The binder, an antibody Fv, covers the N-terminal helix of a bacterial SCP2 domain-containing protein, a stretch of hydrophobic side chains flanked by lysines and arginines, and reaches the neighboring strands.

Target: MKFSLLLFLIGAKLRLTGLASGEFRKLLRRERFILVIGTADGSRARTFRVGNGWARSRRGADPRADTELVWCDPETAACIMLSKNELDVYSAIGSSKLRILGNFKYAMWFMRLAG

Starting design: VH: QVQLVQSGAEVKKPGSSVKVSCKASGGTFSDAIVSWVRQAPGQGLEWMGWILPEDGDTNYAQKFQGRVIITADESSNTAYMELNSLKSEDTAVYYCAKIDPFFYDPETGTFPLIPDIWGQGTMVTVSS VL: DIVLTQTPLSLPVSLGDQASISCRSSQSVVKGFISNFLHWYLQKPGQSPKLLIYKNSYRASGVPDRFSGSGSGTDFTLKISRVEAEDLGVYFCSQFDSDDRFTFGAGTKLELK

Predicted structure:
Amino acid sequence: MKFSLLLFLIGAKLRLTGLASGEFRKLLRRERFILVIGTADGSRARTFRVGNGWARSRRGADPRADTELVWCDPETAACIMLSKNELDVYSAIGSSKLRILGNFKYAMWFMRLAG
Amino acid sequence: QVQLVQSGAEVKKPGSSVKVSCKASGGTFSDAIVSWVRQAPGQGLEWMGWILPEDGDTNYAQKFQGRVIITADESSNTAYMELNSLKSEDTAVYYCAKIDPFFYDPETGTFPLIPDIWGQGTMVTVSS
Amino acid sequence: DIVLTQTPLSLPVSLGDQASISCRSSQSVVKGFISNFLHWYLQKPGQSPKLLIYKNSYRASGVPDRFSGSGSGTDFTLKISRVEAEDLGVYFCSQFDSDDRFTFGAGTKLELK
């Protein structure tokens, strides 16, 4: 699966789940943050805004991001994110395939929210 | 109600190129995927490629890789399909179709990705 | 790539008959964020394809209840309980595969005897 399609669909999932579930919307009120998922060469990025009971996304990297998830390349990112295995994500961090910049708490929160 | 309106029919010579447009009206290509599909006379449907209009990222069928260029102008709500080095076998009706993620399946956590809204089609005839 | 095999390729009927169209997928595995659910389209002469059934069995808006879809895994069926004249045309099955590609069956032409 292409990285840009995957990020687009993660954004769609968060939006559609928020529209369908008041309990999910309450979960979205617990935190307020801006998170970017992108690639090391800067060629691909998507910004996720979470807060006030909503989640939204848009193409590009917002420089105001509290947290950045920086993948080494889009193919590695798609493979690991689609595995649905937390150990693969932790291994990616340990092997520098994924770098987390800024507030690590929001990275962990977002991965639970999106998964 | 979203409608997809395509450019008019074209007659082309072998070796030339064609560029077909697909404009959304009554809605937007934001948060959508646009797919291009062709149908030769009396034949089935053949997928050519898709684009994410917001990102500009594409995926092409192997058969058309190197000959097809799919683009989008998000500000004008228009997608384009360009097919180069035309052959008589490229004579077909060319369709655009919009894919909306609203069909998300919460039970499996997956998207079925369904071309739901189709343009009227554009006949492209390639002849000497 | 997924290969979708439709049978029959031509289905002659009389009005009022029950009709059954089959689609077999070469791949059954749902991978990641994308589902391999099967969809059905009807294309009437001179028209673009119209969505009929999505996610194996759900009728699209405005589709009469005489249409039903069933199946899972690799084997899928579209049934029409009582064929009407407006049902004549070509039926296509479709899937989105694990390589981010759309695939269509070759089509089944529903036509009068």

All structures and binding outcomes here are computed, not measured. H: and L: mark the binder's heavy and light chains, each numbered sequentially, and unprefixed residues belong to the target. The starting design is the first baseline.

Round 1 pairs H:D31L with H:T108S, and the change seems to hurt predicted binding. H:D31, in CDR-H1, forms a salt bridge with R15, whereas leucine only grazes R15 and F8. H:S108 also gives up a faint contact with K84. The lost charge pair is the likelier cause, and the baseline stays.

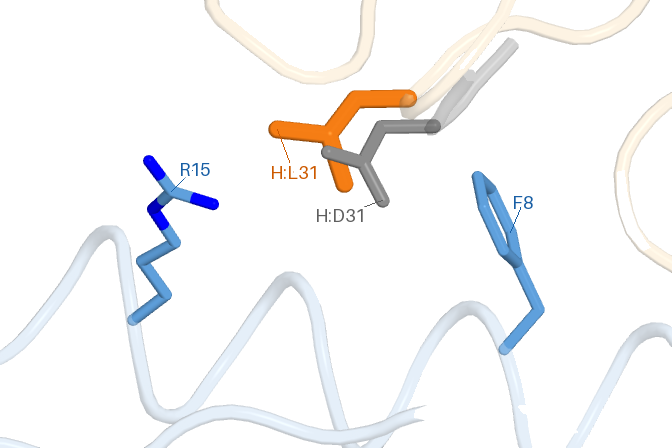
H:D31L beside F8 and R15, with the old side chain gray, the new one orange and target residues blue. Throughout, dashed lines are the polar contacts of just the one model drawn; a bond that most other predictions lack is treated as absent in the text.

With H:I33W and H:T108V introduced in round 2, predicted affinity falls sharply. H:I33 lies against L5 and F8 on the helix, and tryptophan may be too bulky for that space. The variant cannot be placed on the target with confidence, so this remains a guess. Neither mutation is kept.

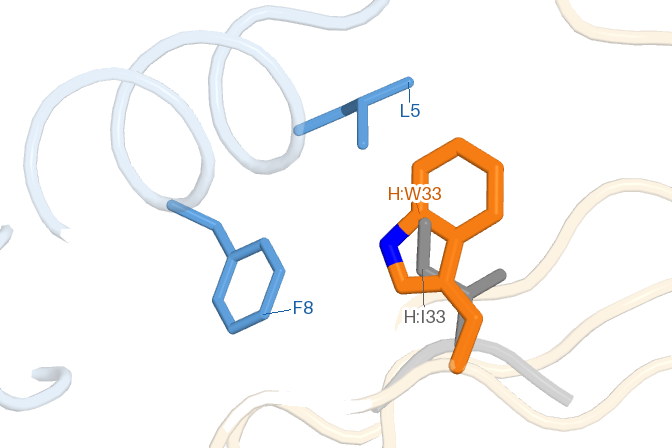
H:I33W with target residues L5 and F8.

Round 3 brings H:A32S and H:G109D, whose predicted effect on binding is favorable. H:32 skims F8 before and after. In CDR-H3, the glycine has no stable contact, but H:D109 forms salt bridges with K13 and K84, plus a backbone hydrogen bond to K84. A carboxylate between two lysines plausibly explains the gain. Both mutations enter the baseline.

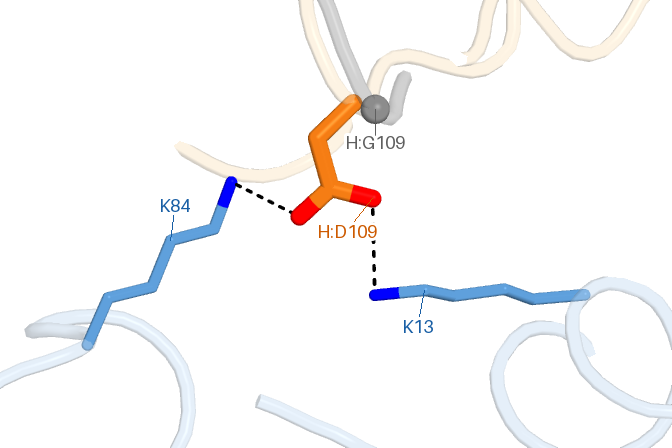
H:G109D with target residues K13 and K84.

Round 4's variant, H:P106Y with L:I34V, is predicted to bind more strongly. The tyrosine brushes L16 where proline had no steady partner, and the smaller valine in CDR-L1 still rests on M1. Elsewhere, H:E54 gains a salt bridge with R58 and H:W50 meets K2, while H:Y104 leaves K13. The benefit may come from this wider resettling. Both mutations carry forward.

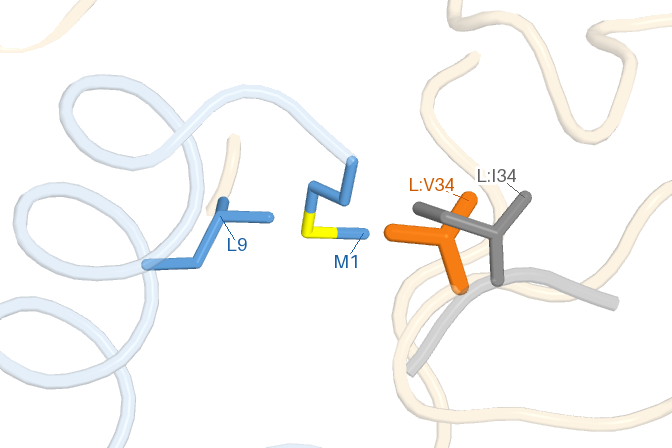
L:I34V with target residues M1 and L9.

In round 5, H:P101V with L:F37Y seems to help modelled binding. Valine keeps the proline's contacts with F8 and A12 and adds L9, suggesting a better fit to the hydrophobic face. L:37 stays off the target. H:Y106 now hydrogen-bonds to T17 and H:Y104 returns to K13, although H:F102 loosens its hold on the helix. This becomes the baseline.

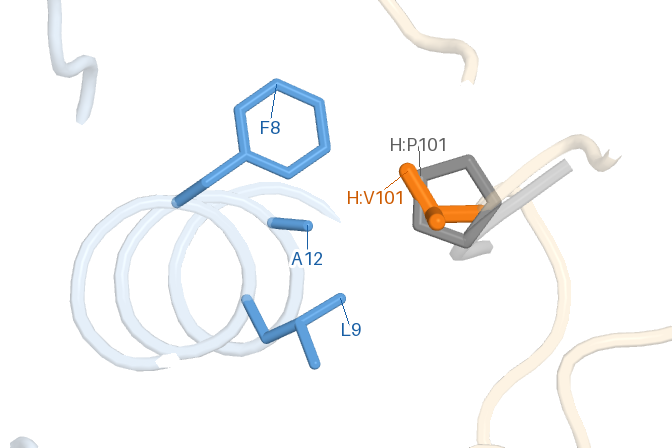
H:P101V with target residues F8, L9 and A12.

With H:F102G and L:Y58N in round 6, computed affinity holds about steady. By now H:F102 only skims R15 and L16, and L:58 has no lasting contact in either form, so there appears to be little to lose. The baseline is unchanged.

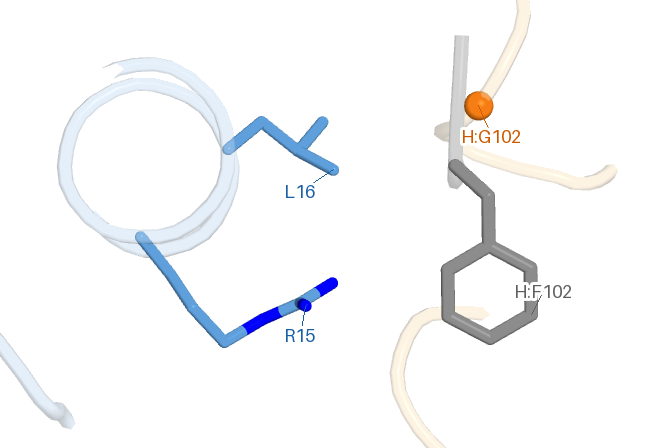
H:F102G with target residues R15 and L16.

Round 7 tests H:I33V and L:N36T, and the predicted effect is strongly unfavorable. One carbon shorter than isoleucine, H:V33 scarcely reaches L5, and H:L52 and L:D100 lose their packing on L5 too. L:36 is off the target throughout. The cluster around L5 seems to need a close fit, and the pair is dropped.

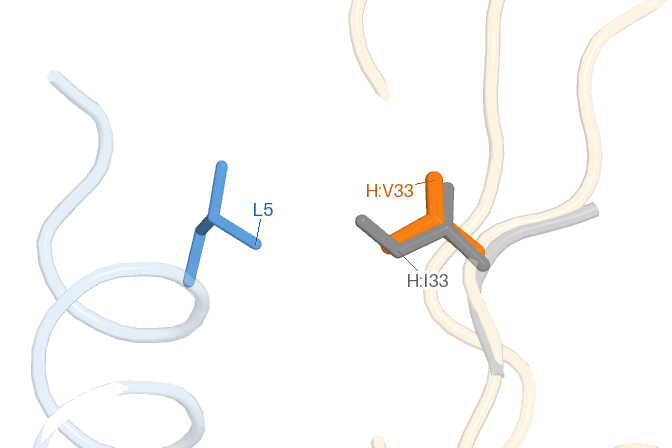
H:I33V with target residue L5.

The round 8 variant, H:F29L with L:N36T, is expected to bind about as strongly as the baseline, which stays. Neither position holds a contact before or after. Since L:N36T is tolerated here, H:I33V is the probable source of the previous loss.

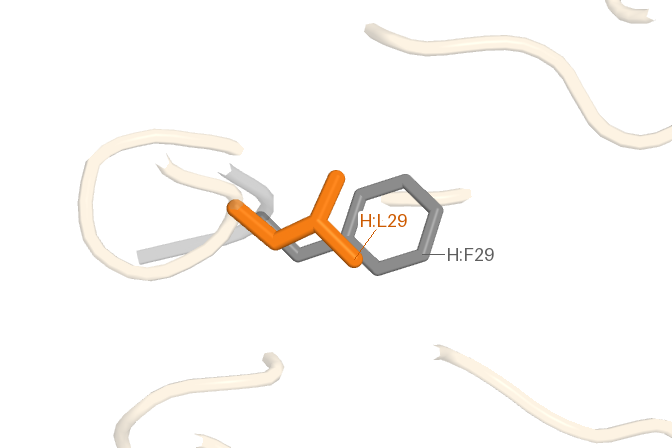
H:F29L, with no target residue near enough to draw.

Round 9 combines H:E54F and H:Y106H, which seem to hurt predicted binding badly. H:E54, in CDR-H2, forms salt bridges with R46 and R58 and hydrogen-bonds with R59. Phenylalanine, which has no charge to offer these arginines, keeps none of this. The shorter H:H106 also loses the tyrosine's hydrogen bonds to T17. Either loss could matter, and both mutations are discarded.

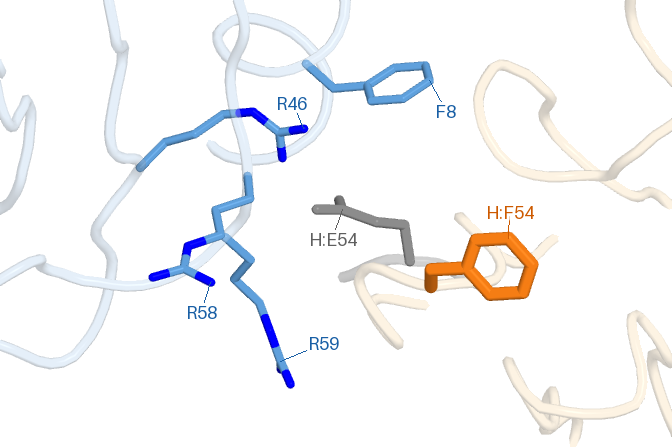
H:E54F with target residues F8, R46, R58 and R59.

With H:T58M and H:Y104R in round 10, modelled affinity drops steeply. H:58 keeps its hydrogen bond to K2, which uses the backbone. H:R104 still packs against K13 and adds hydrogen bonds, but it sets a positive charge beside that lysine. It also binds T17, which H:Y106 loses. Repulsion and competition may outweigh the new contacts, and the baseline stands.

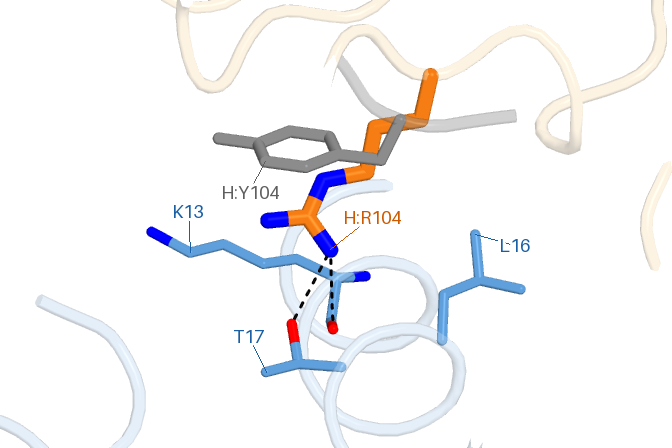
H:Y104R with target residues K13, L16 and T17.

For H:S30D and H:Y104F in round 11, the computed effect on binding is unfavorable. H:F104 lies against K13 as tyrosine does, and H:D30 loses only a glancing contact with F8. The contacts do not explain the decline. Neither mutation is retained.

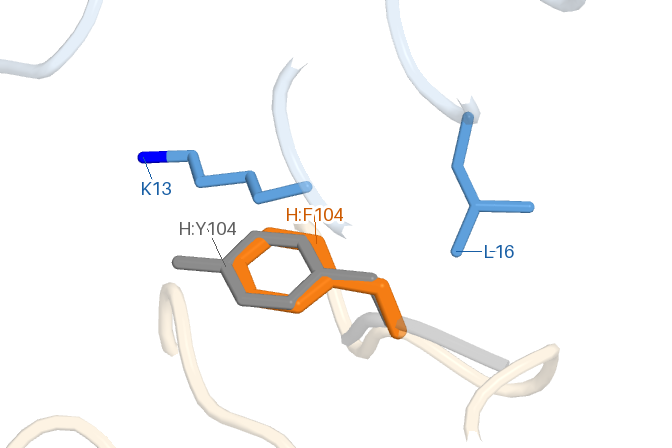
H:Y104F with target residues K13 and L16.

Round 12's variant, H:D109T with L:V34G, is predicted to bind far less strongly. Neutral threonine replaces the salt bridges to K13 and K84 with a hydrogen bond to K84, and glycine has no side chain to cover M1. H:L52 also slips off S4 and L5. Both ends of the interface seem to suffer, and the pair is set aside.

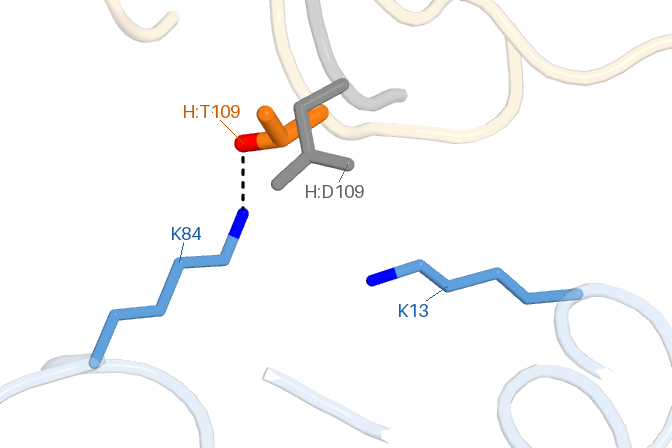
H:D109T with target residues K13 and K84.

In round 13, H:S30N with L:D100N seems to hurt predicted binding. H:N30 skims F8 as serine does. In CDR-L3, L:N100 preserves the aspartate's packing on M1 and L5 and its hydrogen bond to the K2 backbone. The cause may be H:L52 losing S4 and L5, or the removal of a negative charge near the target's N-terminus. The baseline remains.

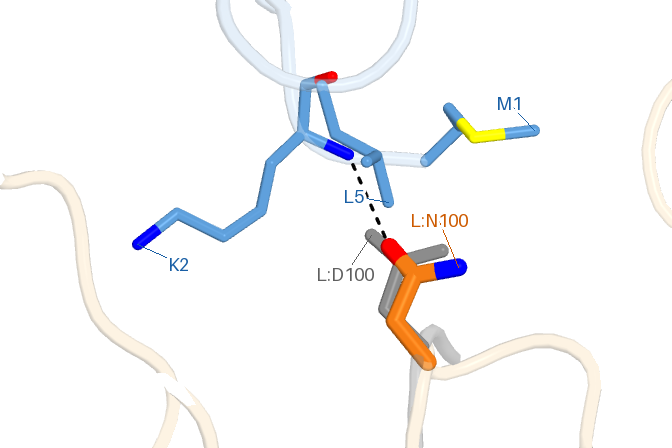
L:D100N with target residues M1, K2 and L5.

With H:L52Q and L:D100N in round 14, predicted affinity falls sharply. H:L52 spans S4, L5 and F8, while polar glutamine holds only F8. L:N100 now loses its K2 hydrogen bond and only grazes M1 and L5. The loss is larger than in round 13, which shares L:D100N, suggesting that H:52 needs a hydrophobic side chain. Neither mutation is kept.

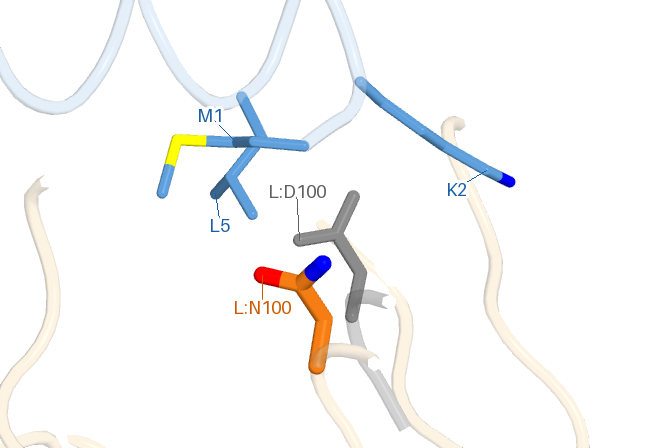
L:D100N, from round 14, with target residues M1, K2 and L5.

The best design is the round 5 baseline, carrying H:A32S, H:P101V, H:P106Y, H:G109D, L:I34V and L:F37Y. It has a confidently modelled interface and is predicted to bind far better than the start.

Final design: VH: QVQLVQSGAEVKKPGSSVKVSCKASGGTFSDSIVSWVRQAPGQGLEWMGWILPEDGDTNYAQKFQGRVIITADESSNTAYMELNSLKSEDTAVYYCAKIDVFFYDYETDTFPLIPDIWGQGTMVTVSS VL: DIVLTQTPLSLPVSLGDQASISCRSSQSVVKGFVSNYLHWYLQKPGQSPKLLIYKNSYRASGVPDRFSGSGSGTDFTLKISRVEAEDLGVYFCSQFDSDDRFTFGAGTKLELK

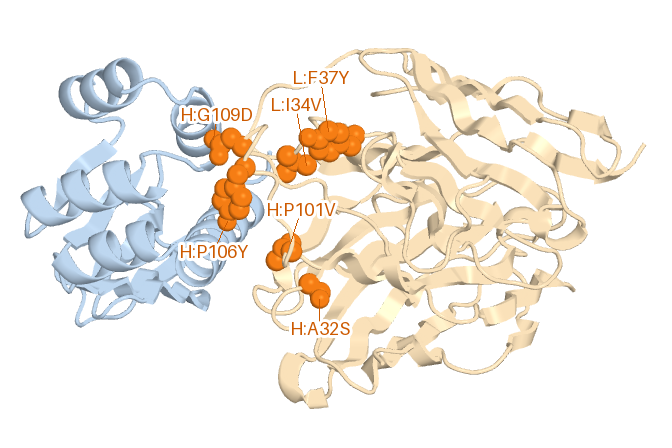
The final complex, with the target pale blue, the binder pale orange and side chains that differ from the start as orange spheres.

The predictions favor closely fitted hydrophobic side chains along the helix: H:I33 and H:L52 around L5, H:V101 over F8, L9 and A12, and L:V34 on M1, with the untested H:F111 and L:F33 covering L9 and K13. Around that core they favor acids facing the basic residues: H:D31 at R15, H:E54 at R46 and R58, and H:D109 between K13 and K84. They also support keeping L:D100 near the N-terminus and tyrosines at H:104 and H:106, against K13 and T17.

Because mutations come in pairs, these individual preferences are inferences. The modelled results argue against resizing H:I33, making H:52 polar, neutralizing the interface acids or placing a positive charge beside K13.